The target is YqgQ from Schleiferilactobacillus.

Target sequence: MPGDIKLRNLYDVQQLLEKFGILVHLGKRLWDIELMTIELEHVYTAGLLDAKIYVKARAVLRRERENELRQQPKNHESSEQQHGR

Starting antibody Fv, numbered sequentially along each chain: VH: EVQLVESGGGVVQPGRSLRLSCAASGFTLSDYIMHWVRQAPGKGLEWVAVIWPGRNEKYYADSVKGRFTISRDNSKSTLYLQMNNLRAEDTAVYYCARERLELLGGFPYHTTALAYWGQGTLVTVSS VL: QSVLTQPPSVSAAPGQKVTISCSGSSSNIGLEAVSWYQQLPGTAPKLLIYDDYKRPSGIPDRFSGSKSGTSATLGITGLQTGDEADYYCGTFDTDRMEYVFGGGTKLTVL

The predicted pose of the binder on its target:
Amino acid sequence: MPGDIKLRNLYDVQQLLEKFGILVHLGKRLWDIELMTIELEHVYTAGLLDAKIYVKARAVLRRERENELRQQPKNHESSEQQHGR
Amino acid sequence: EVQLVESGGGVVQPGRSLRLSCAASGFTLSDYIMHWVRQAPGKGLEWVAVIWPGRNEKYYADSVKGRFTISRDNSKSTLYLQMNNLRAEDTAVYYCARERLELLGGFPYHTTALAYWGQGTLVTVSS
Amino acid sequence: QSVLTQPPSVSAAPGQKVTISCSGSSSNIGLEAVSWYQQLPGTAPKLLIYDDYKRPSGIPDRFSGSKSGTSATLGITGLQTGDEADYYCGTFDTDRMEYVFGGGTKLTVL
């Protein structure tokens, strides 16, 4: 059941993307999260995911990216779409 | 330049139907999450409906479910709200809104922020 | 009653600081990015803050956003009379698959 898929953490989203032949392992957690965000968008806009699954996966990736950025202050200052403080 | 222009509002009797249009320009309508939001006179914002890209999944507020239908015609770059069995409590200014796309490494992805709004069209439901 | 709870009004003098709270739940503010909208009298809403704390181009840095748990806060410093408006928080609710707004807060600059 698509709505019953557990999407709790980064591993669960990795498993979701692997079902579409997408393997993300760049060697840095932040880089993996960011590429997974891009690939999730591609899978979704291609019509391969229900909106409910997409929203849950997106929420995990957003949370994990925010957590990673807190641990890497340099990335906040170089941000593409980040601003503020 | 992104623009959204609503039209089709007016005065109608309860139980009647009305179709709102939202003319979209400056972007490819089919790529974006689009919403209808309404505001009764003197009241706050009330979300009404969303249409998602990809599979065109649609979700509605409980207050309108079964009566309203969101749709779009991508060849005309127009979003619609078909409103059936109108009630007095449907009286409001109706806005269409587009979600913001964020960029990550130059690639767009969807967010939940309603970044672009039309100026609204008034629907009045009265006897 | 709105899914997200805001105070109905706040006020402060020009030049002062004000905060507006927005209280939600684990299925909305606790999971999803929060936005804030400004609605000046007689106009459509305008995006003021997105992604909890980010400002769109053209929004001055005296507007700020933050989030803790299931609550979000809009901060406005250096209040100006042009800031008198209704302010709404908004976010997506994943259980409902709906966008949800707070009830709105009227800011009066005295």

All structures and binding effects described here are predicted by computation, and none has been measured.

The first mutant combines VH Glu102→Leu and Thr111→Ile in CDR-H3 with VL Lys54→Thr in CDR-L2, and is predicted to leave binding about unchanged. Leu102 finds target Glu80, while Ile111, like the threonine, only grazes target Arg58. Removing VL Lys54 relieves a like-charge approach to target Arg65 but gives up packing on target Gln81. The starting design remains the current lead.

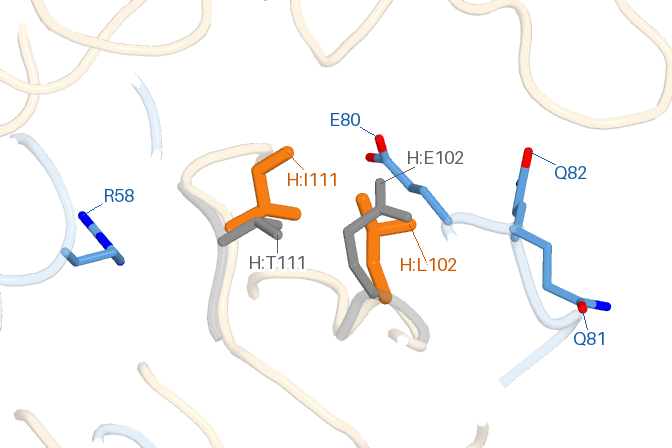
VH Glu102→Leu and Thr111→Ile near target Arg58, Glu80 and Gln81, with old side chains gray, new ones orange and target residues blue. These views use one predicted model apiece and draw its polar contacts as dashes; the text goes by what most predictions agree on, which may be fewer bonds.

With VH Trp52→Phe in CDR-H2 and VH Gly105→Asn and Tyr109→Leu in CDR-H3, the next mutant comes out ahead in the prediction. The smaller Phe52 keeps target Ala51 and Val55 but relinquishes Tyr44 and Tyr54. Asn105 supplies an amide that hydrogen-bonds to target Glu34, where glycine made no steady contact. Leu109 packs on target Thr37 and Glu41 as tyrosine did. The new bond may help, though no swap is tested alone. All three enter the current lead.

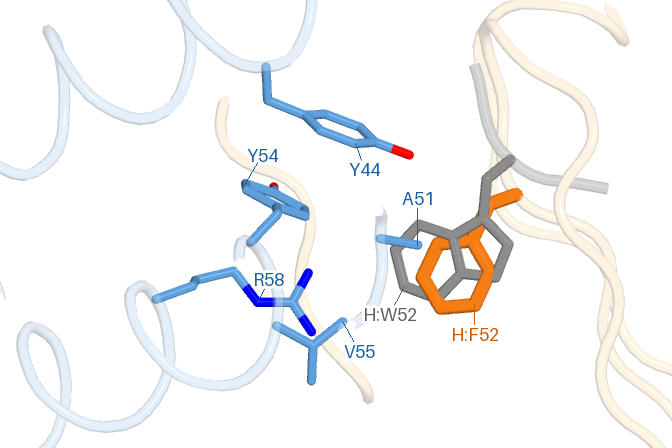
VH Trp52→Phe beside target Tyr44, Ala51, Tyr54 and Val55.

Adding VH Pro108→Phe and Ala115→Gly in CDR-H3 and VL Gly30→Ser in CDR-L1 is predicted to improve binding. Before and after, these positions have little or no contact with the target. Nearby, however, VH Leu109 gains packing on target Arg58 and VH His110 on target Tyr44. Changing backbone flexibility may let the loop settle differently. This mutant becomes the current lead.

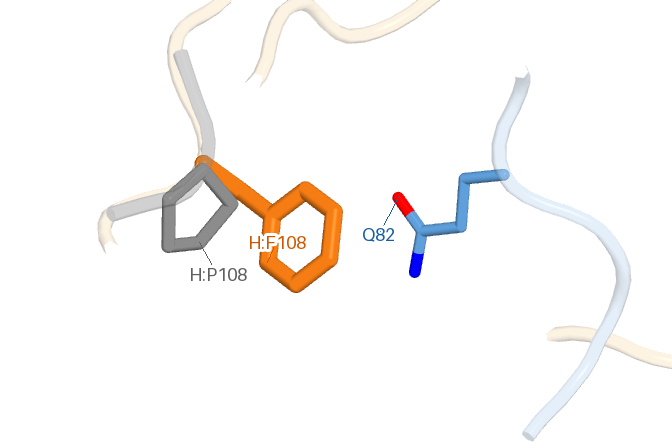
VH Pro108→Phe with target Gln82.

A mutant carrying VH Phe27→Asn (CDR-H1), VL Glu32→Ile (CDR-L1) and VL Asp52→Thr (CDR-L2) is inferior by the score. Position 27 stays off the interface. Ile32 packs on target Arg62 and Arg63, but Thr52 loses the salt bridge to Arg62, and the antibody shifts. Removing two acids beside these arginines plausibly costs more than the packing returns. The swaps are dropped.

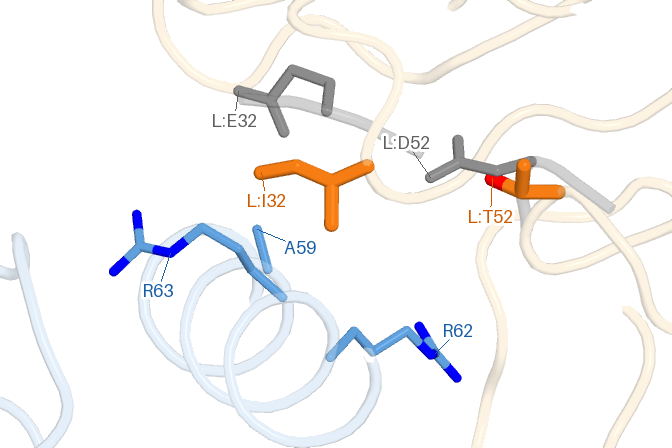
VL Glu32→Ile and Asp52→Thr near target Ala59, Arg62 and Arg63.

VH Asn56→Asp (CDR-H2), VH Ala113→Asp (CDR-H3) and VL Asn28→Ser (CDR-L1) together prove superior by the score. None of these residues, old or new, steadily touches the target, so direct contacts do not explain the gain. Elsewhere, the VH His110 backbone hydrogen-bonds to target Arg58, and VL Lys54 forms a salt bridge with target Glu66. All three swaps join the current lead.

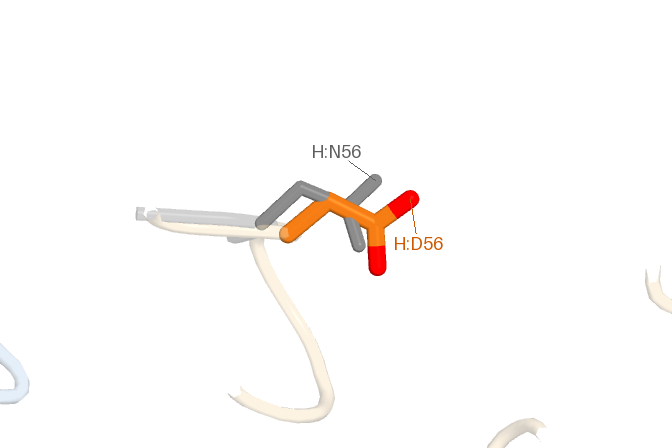
VH Asn56→Asp, with no target residue close enough to draw.

Three CDR-H3 swaps, VH Phe107→Tyr, Phe108→Ser and His110→Val, are predicted to impair binding. Tyr107 still packs on target Ile38, and Ser108 loses only a glancing contact. Val110 keeps the backbone bond to target Arg58 but loses the one to Glu41, along with histidine's packing on Tyr44 and Tyr54. A short, branched side chain probably cannot replace the ring against these tyrosines. The current lead stands.

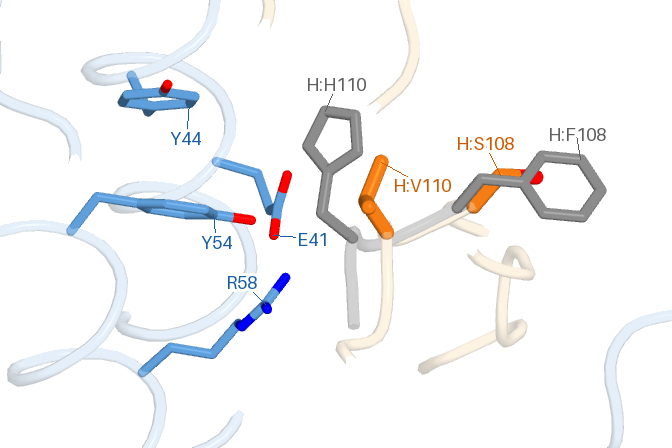
VH His110→Val and Phe108→Ser near target Glu41, Tyr44, Tyr54 and Arg58.

Combining VH Phe52→Val, VH Thr112→Ile (CDR-H3) and VL Thr94→Ile (CDR-L3) puts the mutant far behind in the prediction, and it is discarded. No reliable binding arrangement emerges, so its contacts cannot be read. In the current lead all three positions border target Val55, and reshaping them together may spoil the fit around it.

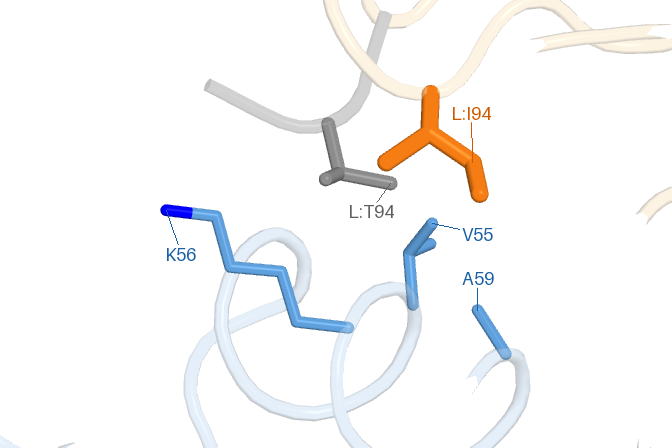
VL Thr94→Ile with target Val55, Lys56 and Ala59.

VH Leu104→Thr and Phe107→Leu in CDR-H3, with VL Leu31→Ala in CDR-L1, give a mutant far inferior by the score. Leu104 packed on target Glu34 and Thr37; in a shifted pose, the polar Thr104 hydrogen-bonds to target Arg65 and Glu77 instead. Leu107 keeps target Ile38 and Ala31 loses only light contacts, but VH Asn105 and Leu109 lose their hold on the target helix. None of the swaps is kept.

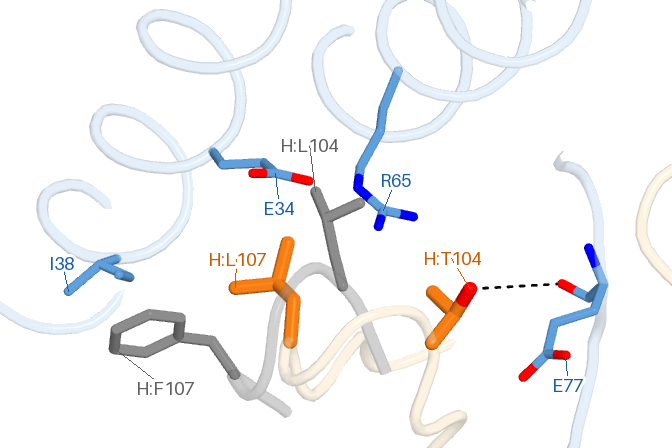
VH Leu104→Thr and Phe107→Leu near target Glu34, Ile38, Arg65 and Glu77, with the old binder overlaid on the new pose.

The combination of VH Phe52→Leu, VL Leu31→Trp and VL Asp51→Gly (CDR-L2) is predicted to impair binding severely. Leu52 loses target Val55 and only brushes Ala51, while Gly51 cannot keep the salt bridge to target Arg62. The large Trp31 reaches target Arg8, Ala59, Val60 and Arg63, apparently without making up the loss. The current lead is retained.

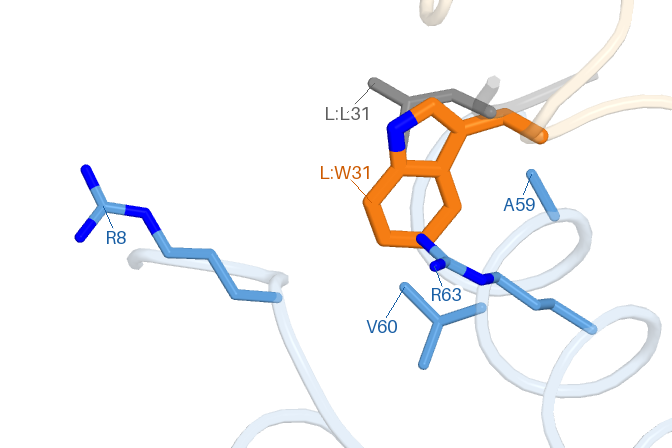
VL Leu31→Trp against target Arg8, Ala59, Val60 and Arg63.

Next, VH Leu104→Phe, VH Phe107→Tyr and VL Met97→Ile (CDR-L3) come out behind in the prediction. Phe104 extends its packing to target Ile38, Arg65 and Glu80, and Tyr107 holds Ile38, but VH Leu109 loses target Thr37 and Arg58. Ile97 keeps only target Lys52, whereas the longer, flexible methionine also reached Ala51 and Val55. These swaps are set aside.

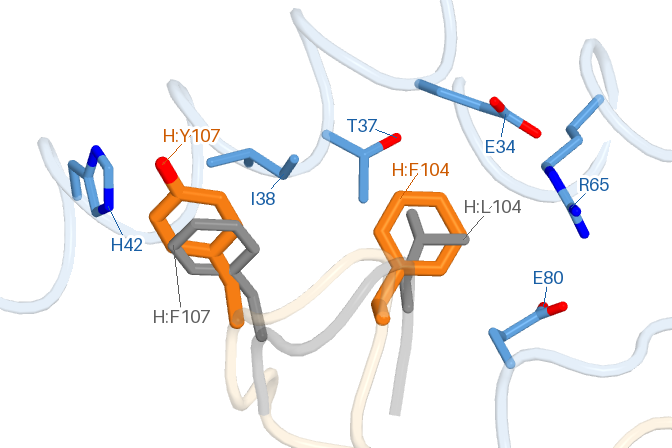
VH Leu104→Phe and Phe107→Tyr near target Glu34, Thr37, Ile38 and Arg65.

A mutant with VH Arg55→Tyr and Tyr59→Lys in CDR-H2, plus VH Asn105→Thr, is inferior by the score. Tyr55 preserves the hydrogen bond to the target Gly47 backbone but has no charge to pair with target Asp50. Lys59 loses faint contacts with target Ala51 and Lys52, and the shorter Thr105 no longer bonds to target Glu34. The cost cannot be assigned to one swap, and all are dropped.

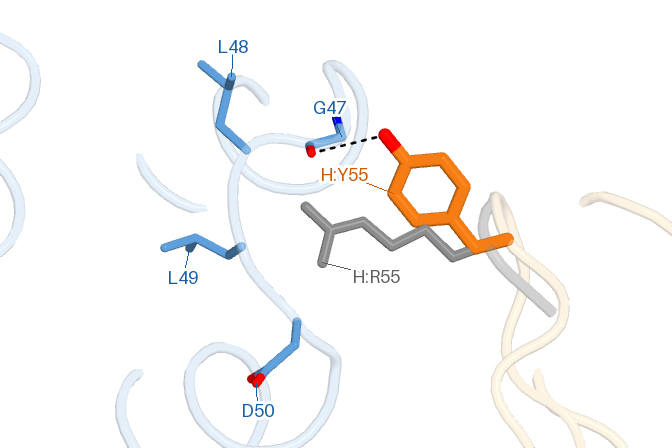
VH Arg55→Tyr beside target Gly47 and Asp50.

VH Phe108→Leu, VL Leu31→Phe and VL Tyr53→Phe (CDR-L2) are together predicted to impair binding. Position 108 stays marginal, and Phe31 packs on target Ala59, Val60 and Arg63. Phe53, however, lacks tyrosine's hydroxyl and loses the hydrogen bond to target Glu66; the neighboring VL Lys54 salt bridge goes too. That polar pairing may matter more than the added packing. The current lead is unchanged.

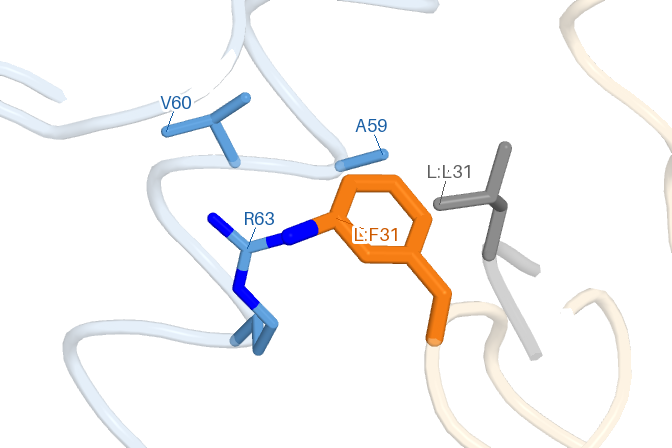
VL Leu31→Phe against target Ala59, Val60 and Arg63.

With VH Leu104→Ile, VL Ala33→Val (CDR-L1) and VL Phe92→Pro (CDR-L3), the design falls far behind in the prediction. Ile104 trades target Thr37 for Arg65, Val33 packs on target Arg62, and Pro92 loses a light touch on target Val55. The pose shifts, and VH His110 loses target Glu41 and Tyr44. Altered branching or proline's backbone constraint could be responsible. The mutant is discarded.

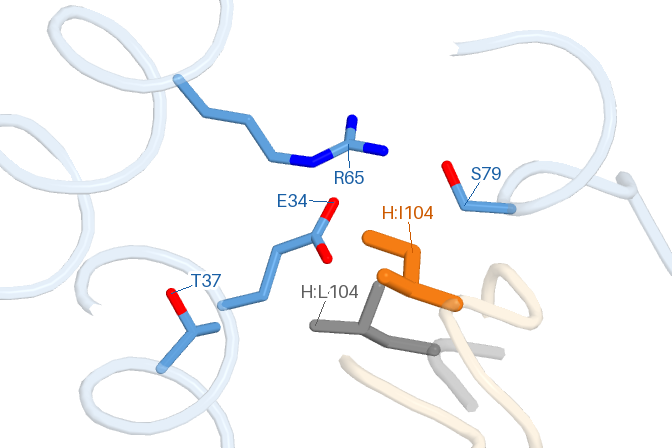
VH Leu104→Ile near target Glu34, Thr37 and Arg65.

VH Asn105→Leu, VH Phe107→Tyr and VL Thr94→Ile make a mutant that is inferior by the score. Leu105 replaces the hydrogen bond to target Glu34 with packing, a poorer chemical match for a carboxylate. Tyr107 adds target His42. Ile94 keeps target Val55 and Lys56, but adjacent VL Asp95 loses its salt bridge to Lys56. The current lead stays.

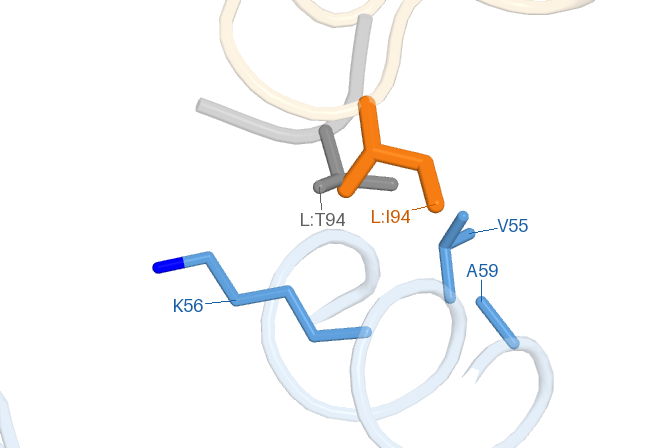
VL Thr94→Ile beside target Val55, Lys56 and Ala59.

The swaps VL Asp51→Tyr, Phe92→Ile and Thr94→Val are predicted to impair binding. Ile92 and Val94 reproduce the old contacts around target Val55. Tyr51 packs on target Arg62 and makes a backbone hydrogen bond, but forfeits the salt bridge. Together with the earlier glycine, this suggests that charge is what position 51 contributes. Nothing is carried forward.

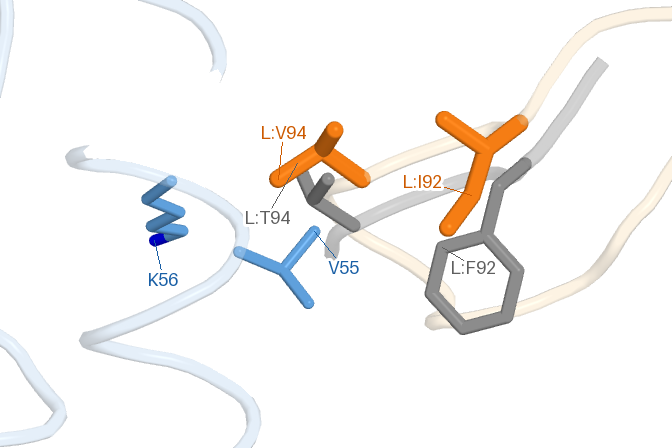
VL Thr94→Val and Phe92→Ile near target Val55 and Lys56.

VH Phe107→Ile, with VL Phe92→Ser and Asp95→Glu in CDR-L3, comes out behind in the prediction. Ile107 retains target Ile38, while Ser92 no longer reaches target Val55. The longer Glu95 preserves the salt bridge to target Lys56 but loses the backbone bond to Lys52. VH Leu109 and His110 also lose packing, and the current lead is kept.

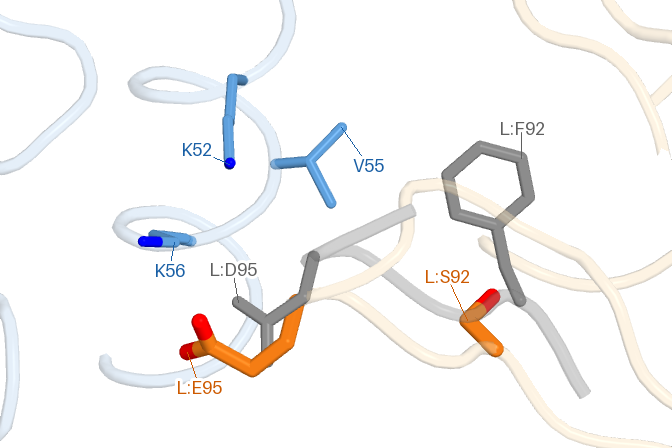
VL Asp95→Glu and Phe92→Ser near target Lys52, Val55 and Lys56.

A mutant bearing VH Arg55→Asn, Phe107→Leu and Phe108→Gln is about equal by the score. Asn55 loses both target Gly47 and Asp50, Leu107 packs on target Ile38 and Glu41, and Gln108 remains marginal. The VH Asn105 bond to target Glu34 also disappears. Either these polar contacts are dispensable or the new packing offsets them. The current lead is not replaced.

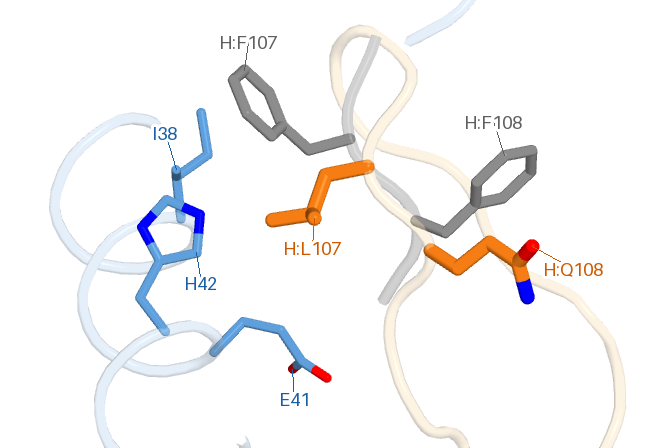
VH Phe107→Leu and Phe108→Gln near target Ile38, Glu41 and His42.

VH Glu57→Trp (CDR-H2), VH Leu104→Asp and VL Tyr53→Ile are predicted to impair binding greatly. Trp57 removes a like-charge approach to target Asp50 and adds packing, but loses the bond to the target Ala51 backbone. Ile53 abandons target Glu66. In a shifted pose, Asp104 pairs with target Arg65 close to the like-charged Glu66; an acid would plausibly be unwelcome at leucine's old site beside target Glu34. These swaps are dropped.

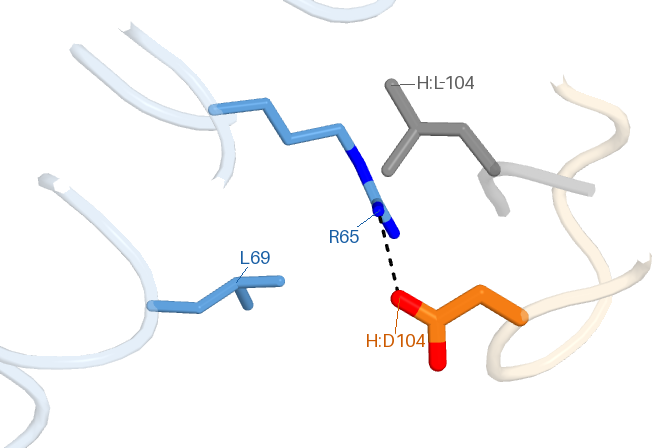
VH Leu104→Asp near target Arg65 and Leu69, with the old binder overlaid on the new pose.

The best design is the fifth mutant, far superior to the start by the score and with a confidently predicted interface. It carries VH Trp52→Phe, Asn56→Asp, Gly105→Asn, Pro108→Phe, Tyr109→Leu, Ala113→Asp and Ala115→Gly, plus VL Asn28→Ser and Gly30→Ser.

Final sequence: VH: EVQLVESGGGVVQPGRSLRLSCAASGFTLSDYIMHWVRQAPGKGLEWVAVIFPGRDEKYYADSVKGRFTISRDNSKSTLYLQMNNLRAEDTAVYYCARERLELLNGFFLHTTDLGYWGQGTLVTVSS VL: QSVLTQPPSVSAAPGQKVTISCSGSSSSISLEAVSWYQQLPGTAPKLLIYDDYKRPSGIPDRFSGSKSGTSATLGITGLQTGDEADYYCGTFDTDRMEYVFGGGTKLTVL

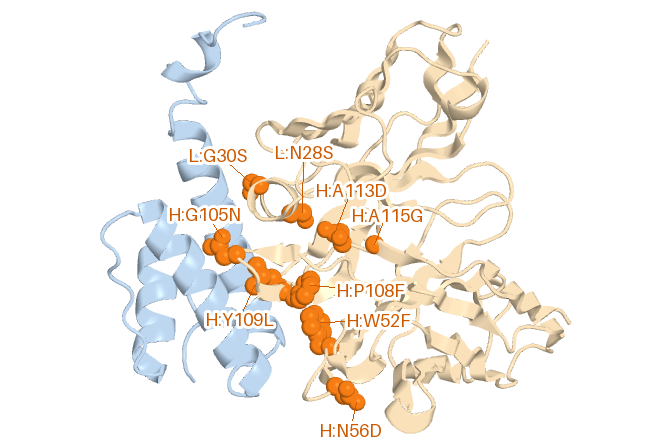
The final complex, with the target pale blue, the binder pale orange and side chains that differ from the start as orange spheres.

Although swaps were always tested in groups, the predictions favor a consistent pattern. Along the target helix from Glu34 to Tyr44, they favor leucine at VH 104, an amide at VH 105, a hydrophobic side chain at VH 107, and VH Leu109 and His110 bridging to target Arg58 and Tyr54. The nonpolar patch at target Ala51 and Val55 suits an aromatic ring at VH 52, flanked by VL Met97 and a small VL Thr94. The charged rim suits complementary partners: VL Asp51 and Asp52 near target Arg62, VL Tyr53 and Lys54 for target Glu66, and VL Asp95 for target Lys56. VH 55 and 108 appear more tolerant.

The predictions argue against replacing VH Leu104, shrinking VH Phe52 to an aliphatic residue, removing the acids near target Arg62, or adding bulk at the cost of the packing made by VH Leu109 and His110.